# Side-chain replacements in a nanobody against a cupin

A tyrosine on a strand of the target, a cupin from the TACK group of archaea, meets side chains from two loops of the starting nanobody.

Target sequence: MNVEIIPIKAKGRWHVVFREDEKWQCGIYVPENESLEDIKFLELHNAPELFILIKGKINLVLMDESGKVHEIPMEEGKLYIVQTWHNAYRPNGKEGIALVIERPDISTEYRNVNLSR

Starting nanobody: QVQLQESGGGLVQAGGSLRLSCAASGNDNSFIIMGWYRQAPGKERELVASIIIDGSTDYADSVKGRFTISRDNAKNTVYLQMNSLKPEDTAVYYCAAADNFRYPGGTVRESEFSYWGQGTQVTVSS

Here is the predicted structure of the unmutated complex.
Amino acid sequence: MNVEIIPIKAKGRWHVVFREDEKWQCGIYVPENESLEDIKFLELHNAPELFILIKGKINLVLMDESGKVHEIPMEEGKLYIVQTWHNAYRPNGKEGIALVIERPDISTEYRNVNLSR
Amino acid sequence: QVQLQESGGGLVQAGGSLRLSCAASGNDNSFIIMGWYRQAPGKERELVASIIIDGSTDYADSVKGRFTISRDNAKNTVYLQMNSLKPEDTAVYYCAAADNFRYPGGTVRESEFSYWGQGTQVTVSS
């Protein structure tokens, strides 16, 4: 059969479920942070990532070029193309699962942060 | 000034377990990466395990399935749980840390680490 059928199941914070050589990959993402204050670092990649909410609730946390922090509650039926400093959390630790599509050769920078409302 | 202090080394029989700890002090922020290296007499120092601030881990092939690295950012501490120890695990184990790290998907290089502990001896008798 020329189709792969992969059930969406969480396995830790992140795992890749399919990779097309060096072109693209997708994985299942479950943020470990449970509040804005839990976020102690942000990530910046050398290429955009596509985030899609699959189940539950996830808030994206983005830092713009001026250093301002934005919280974006993800919604079903929307695509989020993330190109800046970011992290995420599951509000109050409730279930939250996202699909992420990215280049397999992405490189990541990390930045320590202290976030509060 | 940053200081790293290892503890938990000692003498253990083959098949036994040890838990190493490394407490850091003098740093304002969590280290981006922490790790454990080991050096046996007459050998080059080698990476045992590393852990990035996002929780991602890397292990030497010789310890996979037996050793587990973890970190507690609130306590500024990294741990190495060593199970099913073998005589060839005998070495001085060093804690290492860095304030910056770019993850290119490759092997972590020793030169990436800016801070080092004094080392703790682990001896596994047959």

That tyrosine is target Y110, and binder I32, I52, I53 and D54 lie against it. Numbering runs sequentially along each chain, without an antibody scheme. All structures and binding changes here are computed from modelled interfaces rather than measured. Each mutant is built on and compared with the reference, the best design so far.

## G105->P

Does G105->P in CDR3 strengthen binding to the target?

Prediction: No, binding stays about the same. Glycine has no steady partner, while proline rests against target D105. The added contact brings no evident benefit, so glycine stays.

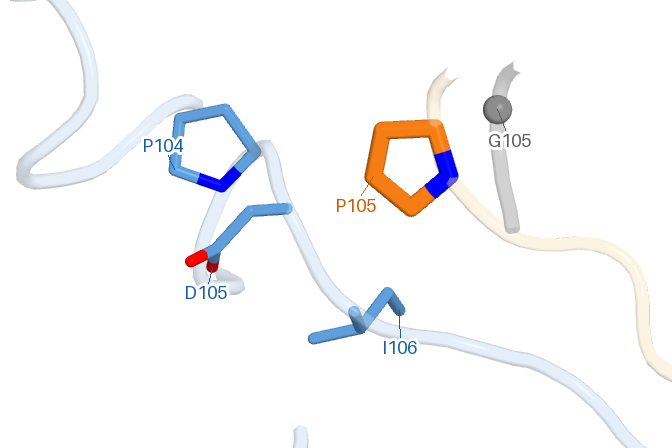
G105->P near target P104, D105 and I106, with the old side chain gray, the new one orange and target residues blue. These views use one predicted model apiece and draw its polar contacts as dashes; some don't hold up in repeat predictions, and the text doesn't count them.

## S30->R

Where does the CDR1 mutant S30->R stand relative to the reference?

Prediction: Ahead of it. Arginine keeps the backbone hydrogen bond to target N112 and also lies against target K40. Its reach may add useful contact despite the two positive charges. R30 is carried forward.

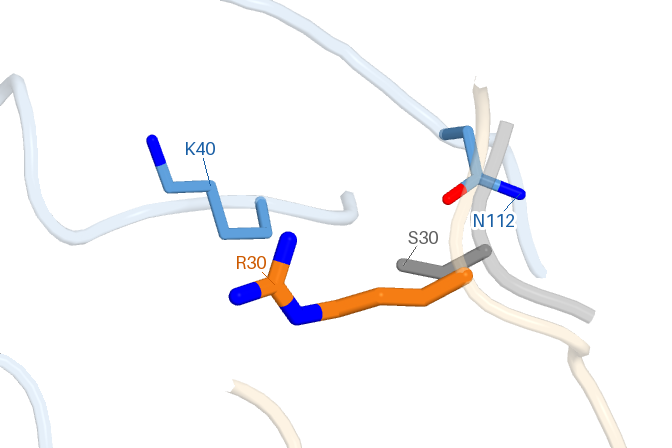
S30->R beside target K40 and N112.

## Y103->L

Does Y103->L in CDR3 gain or lose affinity?

Prediction: It loses a great deal. Tyrosine makes a backbone-to-backbone hydrogen bond with target T108, whereas the mutant cannot be placed reliably. Leucine has the same backbone groups, so the ring may help position the loop. Y103 stays.

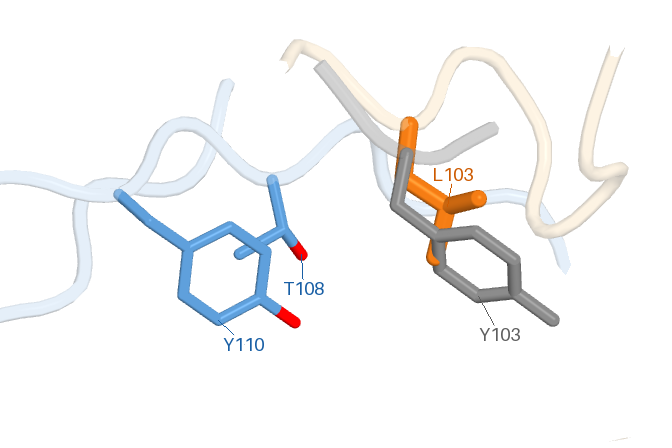
Y103->L with target T108 and Y110.

## R102->I

With R102->I in CDR3, would the binder hold on more firmly?

Prediction: Yes, more firmly. Isoleucine gives up arginine's hydrogen bond to target S107 and salt bridge with target E109, but still leans on E109. Its branched side chain may suit a backbone running beside a strand, and exposed salt bridges often contribute little. I102 joins the reference.

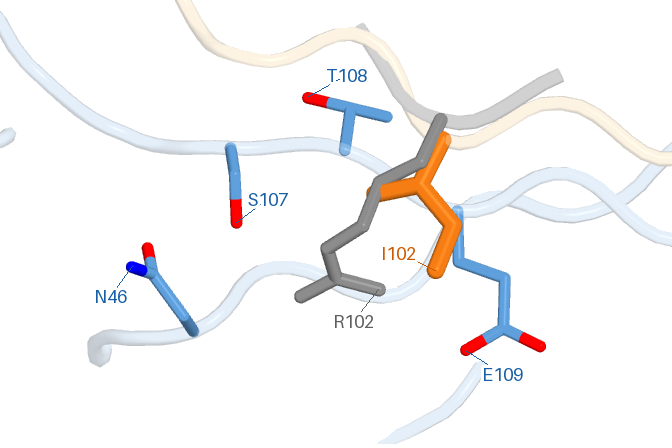
R102->I among target N46, S107, T108 and E109.

## S114->D

Does S114->D in CDR3 strengthen binding?

Prediction: No, it stays about the same. Neither residue makes a lasting target contact, so the new charge probably lies too far away to matter. Serine remains.

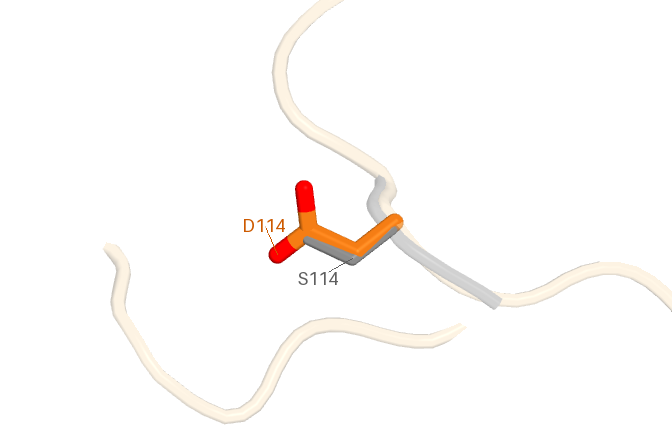
S114->D, with no target residue near enough to draw.

## I32->L

Where does I32->L in CDR1 leave the binder?

Prediction: Far behind the reference. Both isomers touch target Y110, but binder N29 loses its contact with target N112. Moving the side chain's branch point may shift the loop, suggesting that shape matters here beyond hydrophobicity. I32 is kept.

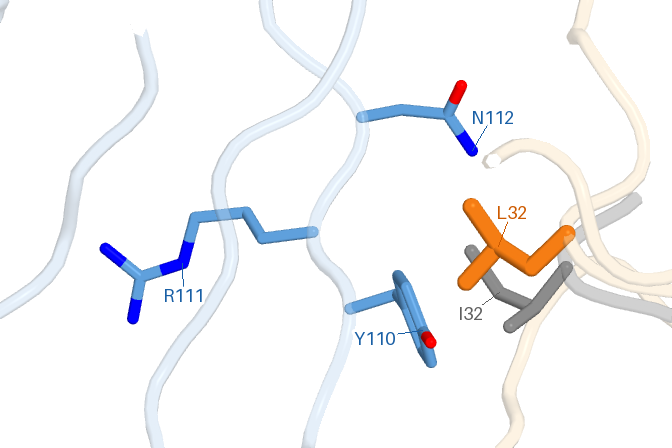
I32->L alongside target Y110, R111 and N112.

## R30->W

Is affinity gained or lost with R30->W in CDR1?

Prediction: It is lost, by a wide margin. In the current reference, arginine also donates hydrogen bonds to target N112 and the backbone of target K40 and V113. Tryptophan keeps only the K40 contact and the backbone bond to N112. Its rigid bulk may fit this polar edge poorly, and R30 stays.

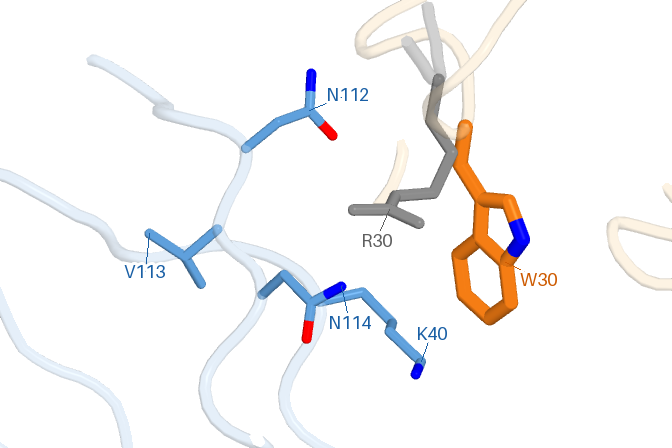
R30->W near target K40, N112, V113 and N114.

## D54->F + I102->N

Would D54->F in CDR2 plus I102->N in CDR3 give a firmer hold?

Prediction: No, a far weaker one. In the reference, D54 touches target F41 and hydrogen-bonds to target Y110, while I102 meets target E109. The mutant has no dependable modelled arrangement, and this pair alone cannot assign blame. Both are dropped.

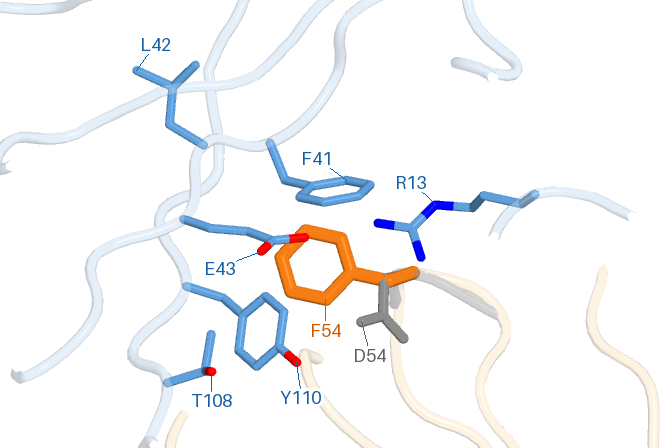
D54->F, laid onto the earlier design's pose, with target R13, F41, E43 and Y110.

## D58->N + P104->T

Does D58->N in CDR2 plus P104->T in CDR3 strengthen binding?

Prediction: Yes, it does. Position 58 has no steady target contact before or after. Proline grazes target I106 and S107, and threonine only S107. These contacts do not explain the gain, and neither replacement can be credited alone. Both are carried forward.

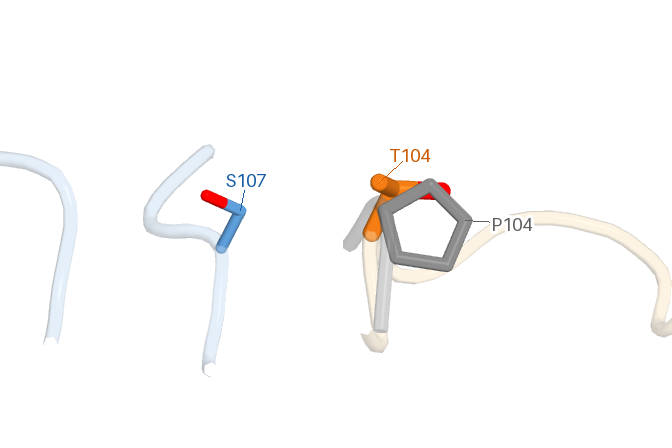
P104->T next to target S107.

## N29->E + F101->V

How does N29->E in CDR1 plus F101->V in CDR3 compare with the reference?

Prediction: It falls far behind. Glutamate still meets target N112, but valine loses phenylalanine's light touch on target T108, E109 and Y110. Binder R30 also loses a hydrogen bond it now makes to target N114, and its charge moves away from target K40. Either replacement could be responsible, and neither is kept.

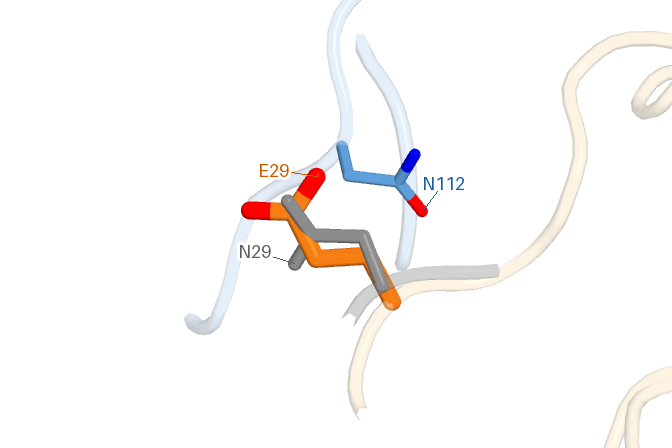
N29->E beside target N112.

## G105->P on the updated reference

Does G105->P gain or lose affinity now that it follows binder T104?

Prediction: Neither; affinity is essentially unchanged. Proline again adds contact with target D105, while binder R30 loses its bond to target N114. These effects may cancel or simply be small. Glycine remains.

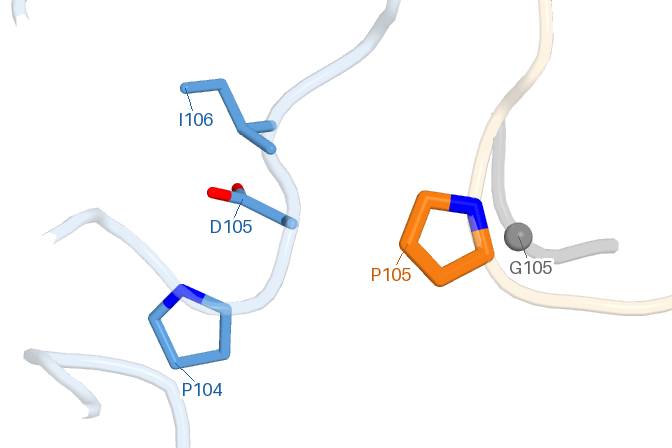
G105->P with target P104, D105 and I106.

## S56->P

Would the binder grip more firmly with S56->P in CDR2?

Prediction: No, far less firmly. Serine's slight contact with target R13 disappears, and binder R30 loses its side-chain hydrogen bonds to target N112 and N114. Proline restricts the backbone and may distort CDR2 enough to shift the whole binder. S56 stays.

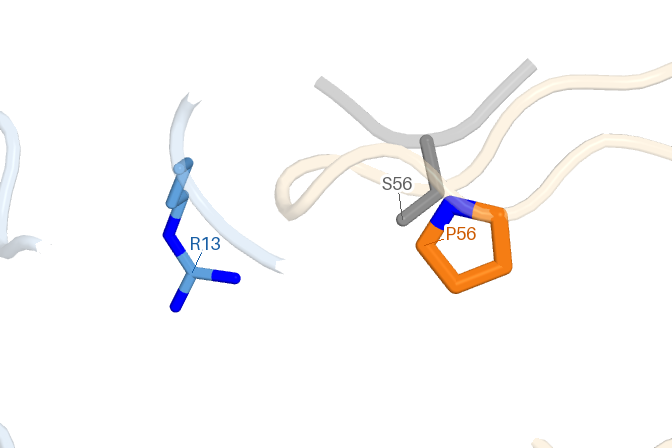
S56->P near target R13.

## D54->F

Does D54->F alone strengthen binding?

Prediction: No, binding gets much weaker. This CDR2 aspartate now forms a salt bridge with target R13, besides touching target F41 and hydrogen-bonding to Y110. The mutant cannot be positioned with confidence. Phenylalanine is bulkier and can make neither polar bond, which probably outweighs removing a like charge near target E43. D54 is retained.

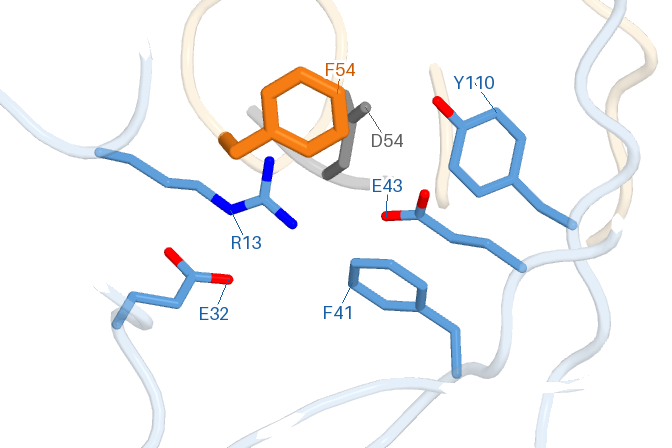
D54->F among target R13, E32, F41, E43 and Y110.

## R30->A + F101->Y

Where does R30->A in CDR1 plus F101->Y in CDR3 stand?

Prediction: Level with the reference. Alanine keeps only the backbone bond to target N112. Tyrosine brushes target T108 and Y110, but no longer E109. Either arginine's side-chain contacts are dispensable here or tyrosine compensates for them. The reference is unchanged.

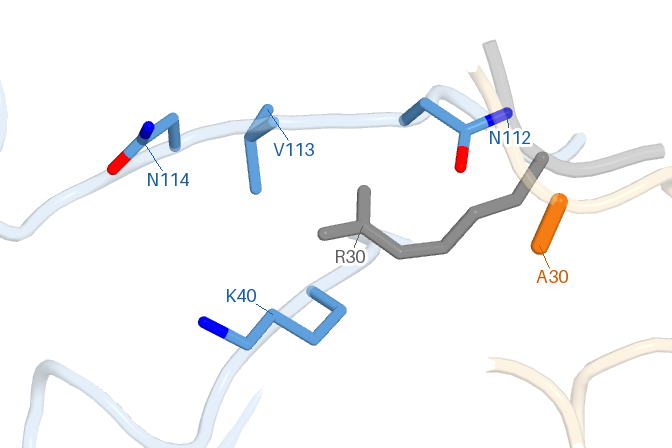
R30->A with target K40, N112, V113 and N114.

## S56->T

Does S56->T in CDR2 raise or lower affinity?

Prediction: Neither; it is about the same. Both small hydroxyl residues graze target R13, and threonine presumably preserves the loop's shape better than proline. Serine is kept.

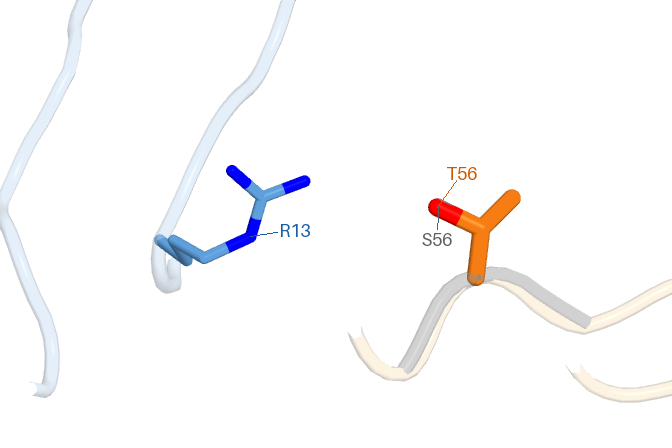
S56->T beside target R13.

## What this target wants

The best design carries S30->R + D58->N + R102->I + P104->T. It is predicted to bind far better than the start, with moderate confidence in its modelled interface.

Final sequence: QVQLQESGGGLVQAGGSLRLSCAASGNDNRFIIMGWYRQAPGKERELVASIIIDGSTNYADSVKGRFTISRDNAKNTVYLQMNSLKPEDTAVYYCAAADNFIYTGGTVRESEFSYWGQGTQVTVSS

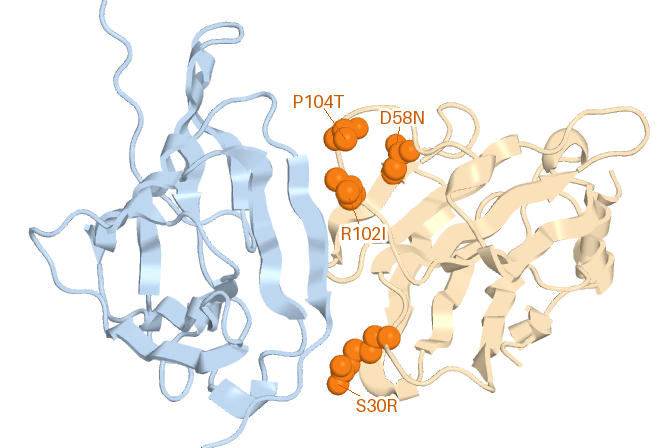
The final complex, target pale blue and binder pale orange, with side chains that differ from the start as orange spheres.

The predictions favor a binder that surrounds target Y110 with I32, I52 and I53, although the last two were never varied, and places aspartate at 54 to bond with target Y110 and R13. Backbone hydrogen bonds flank this core, from binder position 30 to target N112 and from binder Y103 to target T108.

In the binder, they prefer arginine to serine at 30, though alanine is tolerated alongside Y101. They also favor isoleucine over arginine at 102, tyrosine at 103, a small hydroxyl residue at 56, and N58 with T104 as a pair. They disfavor leucine at 32 or 103, tryptophan at 30, phenylalanine at 54, proline at 56, and E29 combined with V101.